Designing an antibody against thioredoxin

The target is thioredoxin from Bacillota, a small redox protein. The binder is an antibody Fv.

Target sequence: MSELIQEIIGEEEFNNALSGDMPVVVDFWATWCGPCRMQAPILEEFAKEAQGKAKVVKVDVDENEAIAAKYNIMSIPTLMVFKNGESAEKSVGLTSAAKLSEMVLKHV

Starting design: VH: QVQLVQSGAEVKKPGSSVKVSCKASGGTSSAYIISWVRQAPGQGLEWMGSINNYNGITNYAQKFQGRVTITADESTSTAYMELSSLRSEDTAVYYCARVHIGRFEHWGQGTLVTVSS VL: DIQMTQSPSSVSASVGDRVTITCRASQGVDYLLNWYQQKPGKAPKLLIYAAGFLYSGVPSRFSGSGSGTDFTLTISSLQPEDFATYYCQQYQSGTTFGQGTKVEIK

Backbone model:
């Protein structure tokens, strides 16, 4: 697990991760997803640049079926931005560093 | 383990409606997606639509838009598919299935609906 | 809608034969493609997901390959319980199934 990116196991941990003042970037992914592997380095770099401004977590959809269903995740990768515990942004498919920054800065 | 049990076979007249139930049991997930798929005799599988049991959001195949209504009753863990204005071409086995990221992992036993005059 | 076309429509084969079924998408679906097995009077069963991953409990004689528009399901050594109809299914945009391929005893 990256020190900057928390890997979520279960709904309690997910809900705790969404608490607080900062926007939270959630990466919905799975090990079988090729584009998800391309998303990973983009997310790592963003997490470094966004320390203190945004929180970054990952949700493996095969380990977190209920969370994936609750947010209607139908394909991966999908990035979502949460603010104050509520969904604020969603991007389906491989998300560029520029788009990721744009989505998050709206809520800093 | 997940089990999906559907209501029994039905015989209907053209122009009427049919409502098929799908009761889910087992599993540990508090949220899941139920899809409906039909199969006419000797034919392939045809997706009709889906419902998210947690938030009630539905999606319908364009072919069935306006004729199909999919609902869920969370208190009984039961999804329903209602098809209106039935025609002989609607004679098929209707399946419900539980879907995870596009994967139809668990299927009901199927419900035969026969439409004849 | 993304159309899925399977080839062949049917195949006659003997126990022990290698069987190959293809599926072509009208538009790219990346590897968002699954394979199902269906026996008469039964619901379909998931075999392969994400183009090439075996679902839990599926025998290793089944394999899947491909990406984009062209996909293949292979049964390396056909067994008596493998006589069935096989369907591909995309989920890149909505959900569409192929028309099916029937594998019959020769």
């Amino acid at each position: 697990m990256s020190e900057l990116i928390q890997e979520i196991i279960g709904e309690e941990e997910f809900n705790n991760a969404l608490s607080g003042d900062m926007p939270v970037v959630v990466d919905f992914w799975a090990t079988w997803c090729g584009p998800c592997r391309m998303q990973a380095p983009i997310l790592e770099e963003f997490a470094k640049e966004a320390q203190g401004k945004a929180k970054v977590v990952k949700v493996d959809v095969d380990e977190n079926e209920a969370i994936a269903a609750k947010y209607n995740i139908m394909s991966i990768p999908t990035l979502m931005v949460f603010k104050n515990g509520e969904s604020a942004e969603k991007s389906v498919g491989l998300t560029s560093a520029a788009k990721l920054s744009e989505m998050v800065l709206k809520h800093v | 383990q997940v089990q999906l049990v559907q209501s029994g076979a039905e015989v209907k007249k053209p122009g009427s409606s049919v409502k098929v139930s799908c009761k889910a049991s087992g599993g540990t997930s508090s949220a899941y997606i139920i899809s409906w798929v039909r199969q006419a005799p000797g034919q392939g599988l045809e997706w009709m639509g889906s419902i998210n049991n947690y938030n009630g959001i539905t999606n319908y195949a364009q072919k069935f838009q306006g004729r199909v209504t999919i609902t869920a009753d969370e208190s009984t863990s039961t999804a329903y598919m209602e098809l209106s204005s039935l025609r002989s071409e609607d004679t098929a086995v209707y399946y419900c299935a539980r879907v995870h990221i596009g994967r139809f992992e668990h299927w009901g036993q199927g419900t035969l609906v026969t439409v004849s005059s | 809608d993304i159309q899925m076309t399977q080839s062949p429509s049917s195949v006659s084969a003997s126990v022990g034969d290698r069987v190959t079924i293809t599926c072509r998408a009208s538009q790219g679906v990346d590897y968002l493609l699954n394979w199902y097995q269906q026996k008469p009077g039964k619901a379909p069963k998931l075999l392969i997901y994400a183009a090439g991953f075996l679902y839990s409990g599926v025998p290793s004689r089944f394999s899947g390959s491909g990406s984009g528009t062209d996909f293949t399901l292979t049964i390396s050594s056909l067994q008596p319980e493998d006589f069935a109809t096989y369907y591909c299914q995309q989920y890149q945009s909505g959900t569409t199934f192929g028309q099916g391929t029937k594998v019959e005893i020769k």

The site combines loop residues W32, C33, V61, D62 and N72 to I76 with helical E11, G34, P35, E65, A66 and A68 to K70. Target residues have no prefix, H: and L: mark the antibody's heavy and light chains, and numbering is sequential along each chain. All structures and binding outcomes here are computed, not measured. The starting design is the first lead.

Problem: H:S30 hydrogen-bonds to E11, H:Y32 grazes A69, H:R103 forms a salt bridge with D62, and L:Y49 rests on W32. What does H:S30E + H:Y32H + H:R103L + L:Y49M do?

Solution: Predicted binding is about unchanged, so the lead stays. Both polar links go, but leucine and methionine lie against W32, and H:I101 gains S75 and I76. Nonpolar contact may offset the losses.

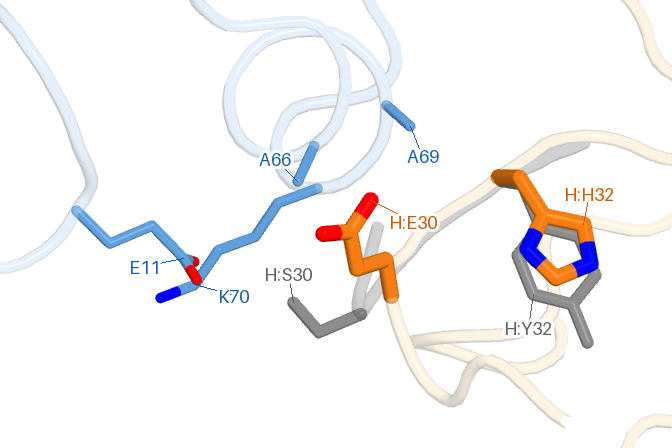
H:S30E + H:Y32H near E11, A66, A69 and K70, with old side chains gray, new ones orange and target residues blue. Only one of the repeated predictions is pictured each time, with dashes for its possible hydrogen bonds; a bond that most other predictions lack is treated as absent in the text.

Problem: H:R98 skims E65, H:H100 lies against V61 and E65 while hydrogen-bonding to D62 and the V61 backbone, and L:Y49 and L:A50 meet W32. How does H:R98N + H:H100D + L:Y49F + L:A50M fare?

Solution: It is far less likely to bind, by the model, which cannot place it reliably. With no contacts to read, repulsion between the new aspartate and acidic D62 and E65 is only a guess.

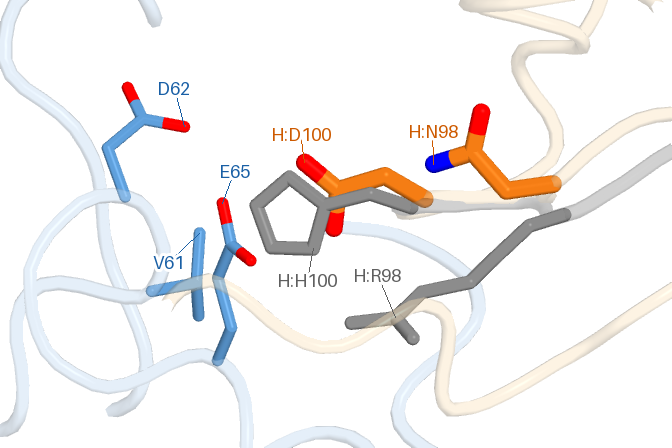
H:H100D + H:R98N with V61, D62 and E65.

Problem: H:S30 bonds to E11, H:A31 sits against A66, A69 and K70, H:H100 engages V61, D62 and E65, and L:A50 touches W32. What about H:S30N + H:A31Y + H:H100W + L:A50V?

Solution: A much weaker binder is expected. Tryptophan keeps the D62 bond but loses the backbone one, asparagine leaves E11, and the H:R103 salt bridge breaks. The antibody shifts, perhaps to accommodate the added bulk.

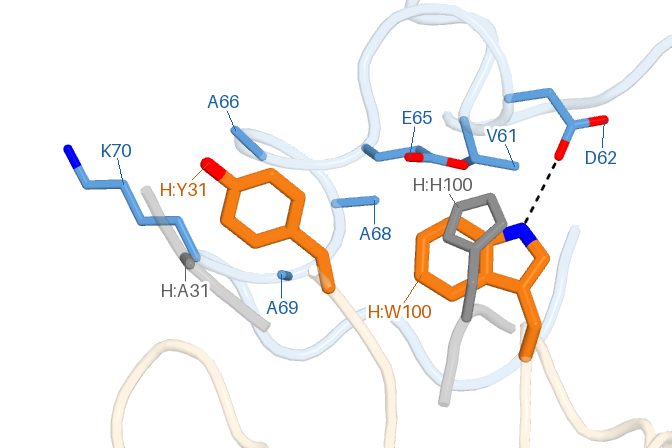
H:H100W + H:A31Y with V61, D62, E65 and A69.

Problem: H:Y54 leans on K70, H:I57 brushes N72, L:Y91 brushes M74, and L:T95 has no stable contact. What follows from H:Y54F + H:I57V + L:Y91W + L:T95I?

Solution: The set is predicted to boost binding and becomes the current lead. L:W91 settles against W32 and S75, while the other positions behave as before. Its broader ring is the likeliest contributor, though it is not tested alone.

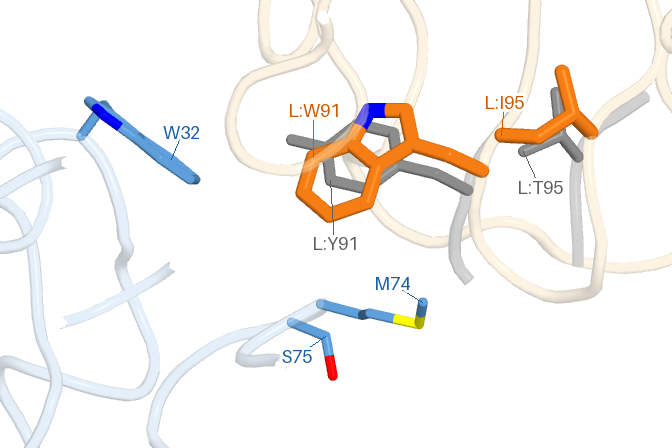
L:Y91W + L:T95I with W32, M74 and S75.

Problem: H:N52 hydrogen-bonds to N72 and the A69 backbone, and H:F54 rests on K70. What is the effect of H:N52S + H:F54W?

Solution: The variant is less likely to bind, by the model. Tryptophan still covers K70, but serine makes neither bond, probably because it is too short.

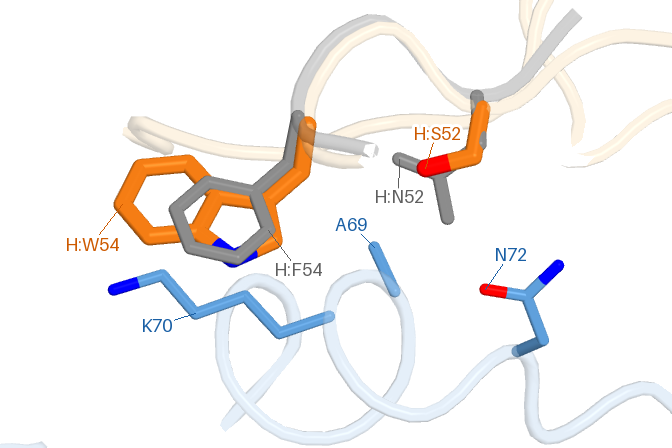
H:N52S + H:F54W beside A69, K70 and N72.

Problem: H:A31 touches A69 and K70, and H:E105 sits near the like-charged E65. What happens with H:A31L + H:E105K?

Solution: The model finds binding about as likely as before, and the lead is retained. Lysine only grazes E65, leucine leaves the target, and H:S30 loses E11. Relief of repulsion and new H:Y32 contacts with E65, A66 and A69 may compensate.

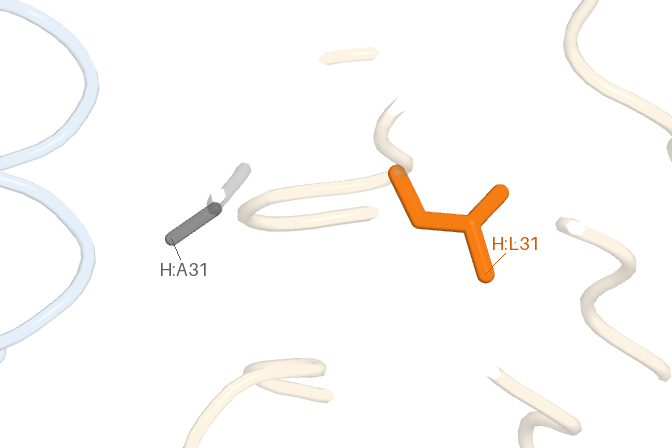
H:A31L, with the old binder laid onto the new pose and no target residue near enough to draw.

Problem: H:A31 meets A69 and K70, while H:I101 nestles against W32, V61 and I73. Where does H:A31G + H:I101V lead?

Solution: The pair is predicted to diminish binding. Glycine merely skims the helix, and valine touches V61 and M74 but loses W32 and I73. Each sheds a carbon, which likely loosens the fit.

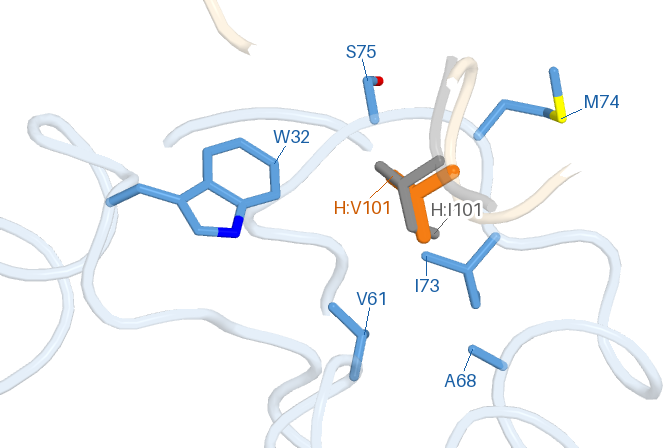
H:I101V among W32, V61, I73 and M74.

Problem: H:S30 now hydrogen-bonds to E11 and K70, and H:V99 has no lasting contact. How does H:S30D + H:V99L compare?

Solution: This is expected to be a stronger binder and takes over as the current lead. Aspartate forms a salt bridge with K70, leucine grazes M74, H:I33 gains M74, and H:S29 gains A66. Together these seem to outweigh placing an acid near E11.

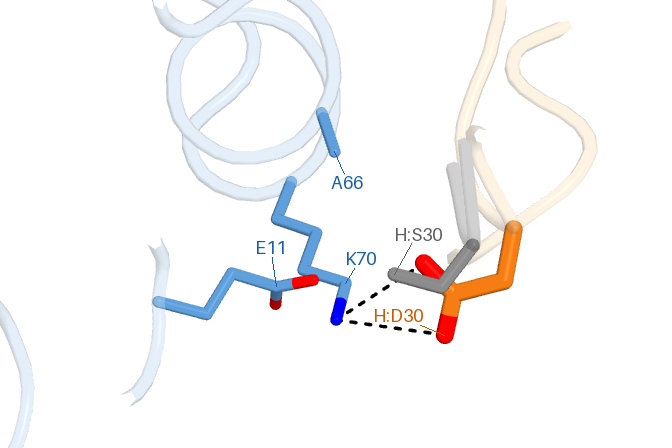
H:S30D with E11, A66 and K70.

Problem: H:I33 lies on M74, H:G102 has no stable contact, H:E105 is near E65, and L:F53 meets W32. What comes of H:I33D + H:G102N + H:E105G + L:F53W?

Solution: Binding is predicted to diminish sharply. Asparagine bonds to the M74 backbone and tryptophan adds T31, but aspartate abandons M74, and the H:D30 bridge and H:N52 bond to N72 vanish. A charge probably suits the greasy methionine poorly.

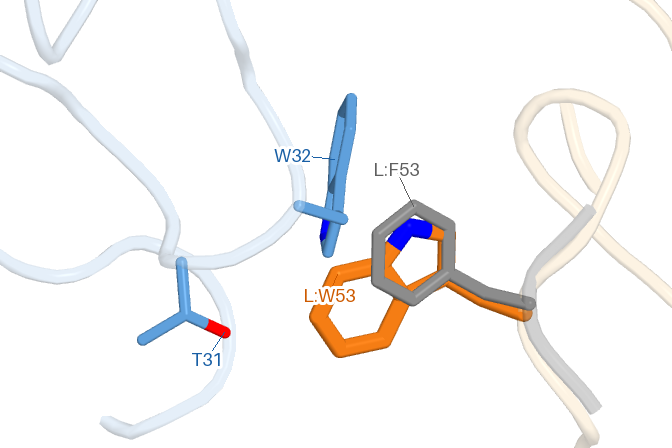
L:F53W beside T31 and W32.

Problem: L:Y31 covers W32, C33 and P35, and L:F53 touches W32. What does L:Y31I + L:F53I do?

Solution: The design is far less likely to bind, by the model. Both isoleucines reach W32, but C33 and P35 are uncovered, and H:H100 loses its D62 bond and snug fit against V61. Flat rings may seat the antibody better than branched chains.

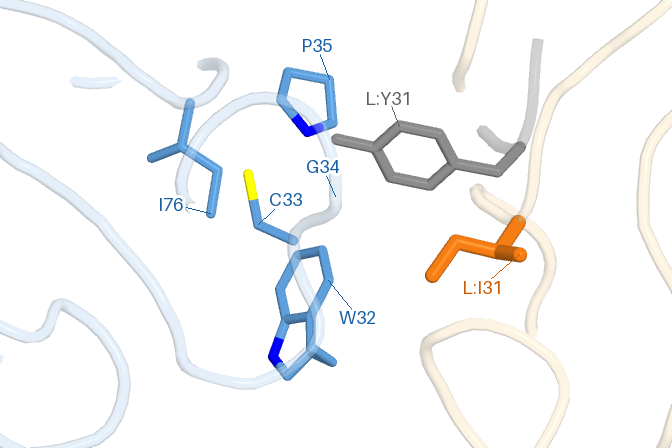
L:Y31I with W32, C33 and P35.

Problem: H:D30 pairs with K70, H:I101 contacts W32, V61 and I73, H:E105 is near E65, and L:Y49 rests on W32. What about H:D30Q + H:I101Y + H:E105H + L:Y49M?

Solution: The result is expected to be a much weaker binder. Tyrosine adds S75, I76 and a bond to the I73 backbone, and histidine bonds to E65. Yet the K70 bridge goes, methionine leaves W32, L:Y31 loses P35, and L:W91 loses S75. The bulky tyrosine may displace its neighbours.

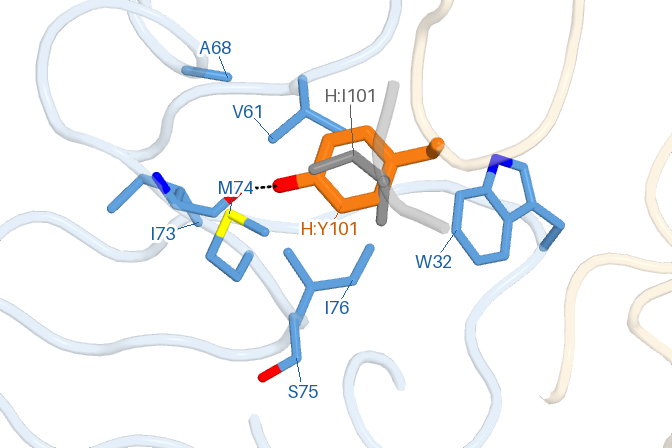
H:I101Y with W32, V61, I73, S75 and I76.

Problem: L:W91 lies against W32 and S75, and L:Q92 has no steady partner. How does L:W91Y + L:Q92Y fare?

Solution: Expect a weaker binder. L:Y91 only brushes M74 and S75, and L:Y92 finds no partner. New backbone bonds elsewhere apparently cannot replace tryptophan's contact with W32.

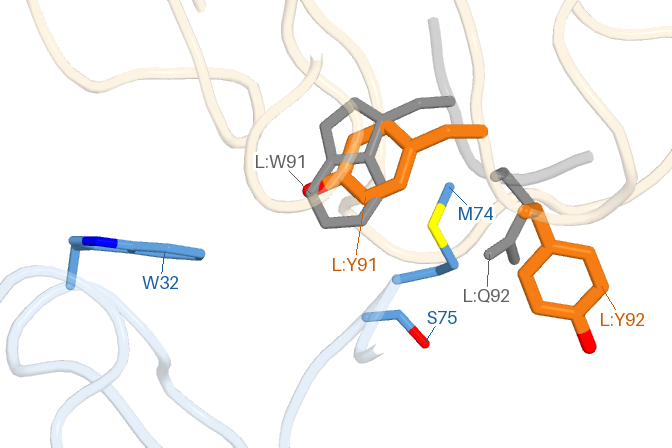
L:W91Y + L:Q92Y with W32, M74 and S75.

Problem: H:V57 grazes N72, and L:Y31 spans W32, C33 and P35. What follows from H:V57E + L:Y31N?

Solution: These changes are predicted to diminish binding. Glutamate bonds to N72 and asparagine to the W32 backbone, but the ring's coverage goes, as does a salt bridge from H:R98 to E65. Exposed hydrogen bonds compete with water and may repay little.

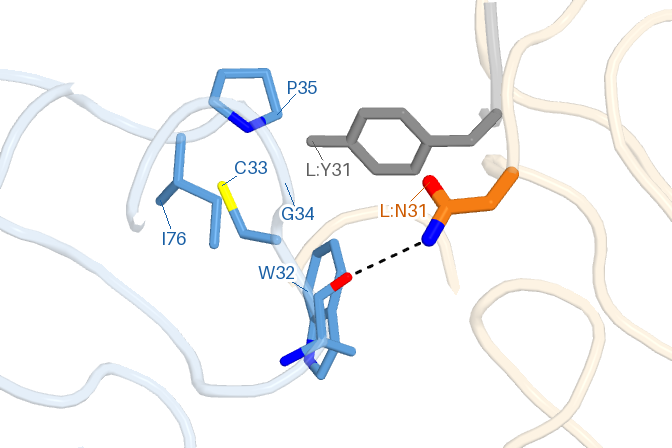
L:Y31N beside W32, C33 and P35.

Problem: H:N52 bonds to A69 and N72, and L:F53 leans on W32. What is the effect of H:N52S + L:F53V?

Solution: By the model, binding is less likely. Both smaller residues only skim their partners. Serine drops the same bonds as before, which suggests that asparagine's reach matters.

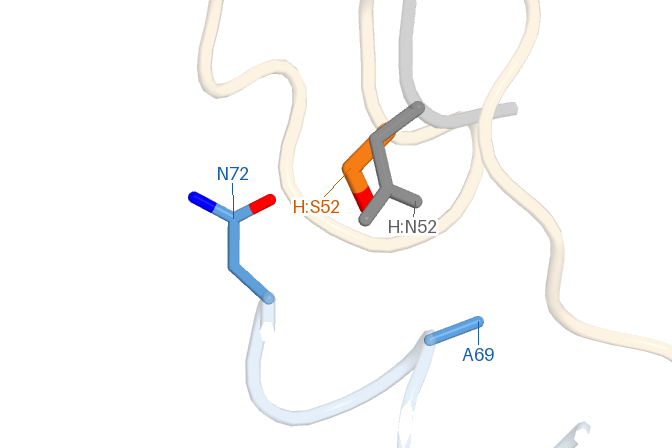
H:N52S with A69 and N72.

Problem: H:D30 forms a salt bridge with K70, and H:R103 forms one with D62. What happens with H:D30E + H:R103Y?

Solution: A weaker binder is expected. Both bridges disappear: glutamate stays near E11, and tyrosine just brushes W32 and D62. Unlike the earlier leucine, it makes no firm W32 contact that might compensate.

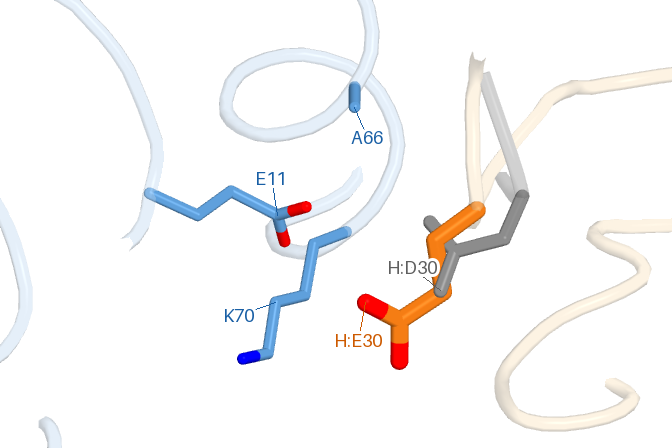
H:D30E with E11, A66 and K70.

Problem: H:F104 has no stable contact, and H:E105 still faces E65. How does H:F104L + H:E105R compare?

Solution: It is more likely to bind, by the model, and becomes the current lead. Arginine forms a salt bridge with E65, which the earlier lysine only grazed. H:I101 adds M74 and I76, and H:R103 adds W32. Turning repulsion into attraction probably helps, though leucine may contribute by reshaping the loop.

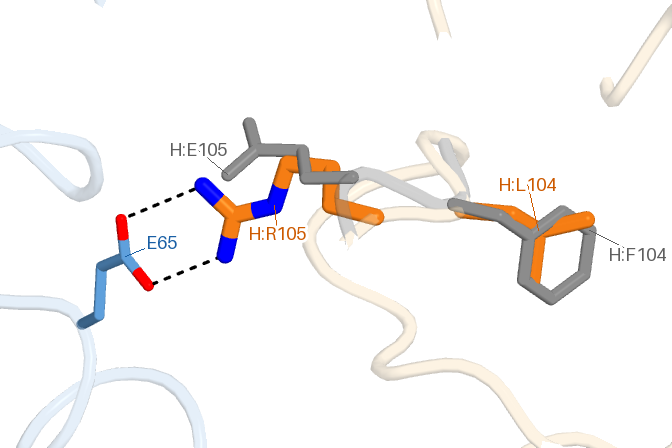
H:E105R + H:F104L with E65.

Problem: L:D30 has no steady partner, L:Y31 covers W32, C33 and P35, L:F53 touches W32, and L:W91 meets W32 and S75. What does L:D30S + L:Y31F + L:F53R + L:W91Y do?

Solution: The set is predicted to diminish binding. Phenylalanine keeps its predecessor's contacts and arginine still meets W32, but L:Y91 only grazes W32 and M74, and H:I101 loses M74. Suspicion again falls on removing tryptophan.

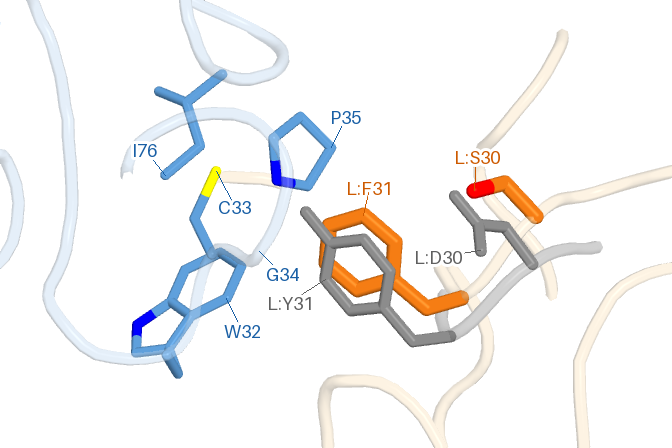
L:Y31F + L:D30S with W32, C33 and P35.

The best design overall carries H:S30D + H:Y54F + H:I57V + H:V99L + H:F104L + H:E105R + L:Y91W + L:T95I. It is expected to be a far stronger binder than the start, and its interface is modelled with confidence.

Final design: VH: QVQLVQSGAEVKKPGSSVKVSCKASGGTSDAYIISWVRQAPGQGLEWMGSINNFNGVTNYAQKFQGRVTITADESTSTAYMELSSLRSEDTAVYYCARLHIGRLRHWGQGTLVTVSS VL: DIQMTQSPSSVSASVGDRVTITCRASQGVDYLLNWYQQKPGKAPKLLIYAAGFLYSGVPSRFSGSGSGTDFTLTISSLQPEDFATYYCQQWQSGITFGQGTKVEIK

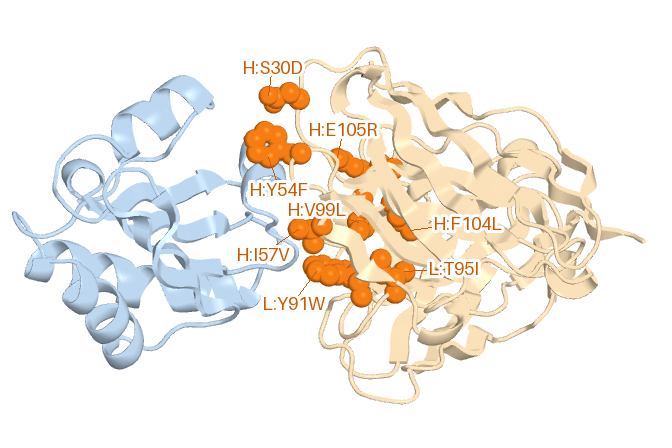
The whole final complex, with the target pale blue, the binder pale orange and side chains that differ from the start as orange spheres.

What does this thioredoxin want? Since the changes come in groups, individual preferences are inferred. The predictions favor surrounding W32 with rings at L:31, L:49 and L:53 and tryptophan at L:91. They favor medium nonpolar side chains, H:I101 and H:I33, against V61, I73, M74 and I76, and a small H:A31 against the helix.

Around these, they favor well-placed polar partners: H:N52 for A69 and N72, H:H100 for V61 and D62, H:D30 for K70, H:R103 for D62, and H:R105 for E65. They argue against acids facing D62, E65 or M74, extra bulk at H:100 or H:101, shortening H:52 or H:101, and trading aromatic coverage for a hydrogen bond.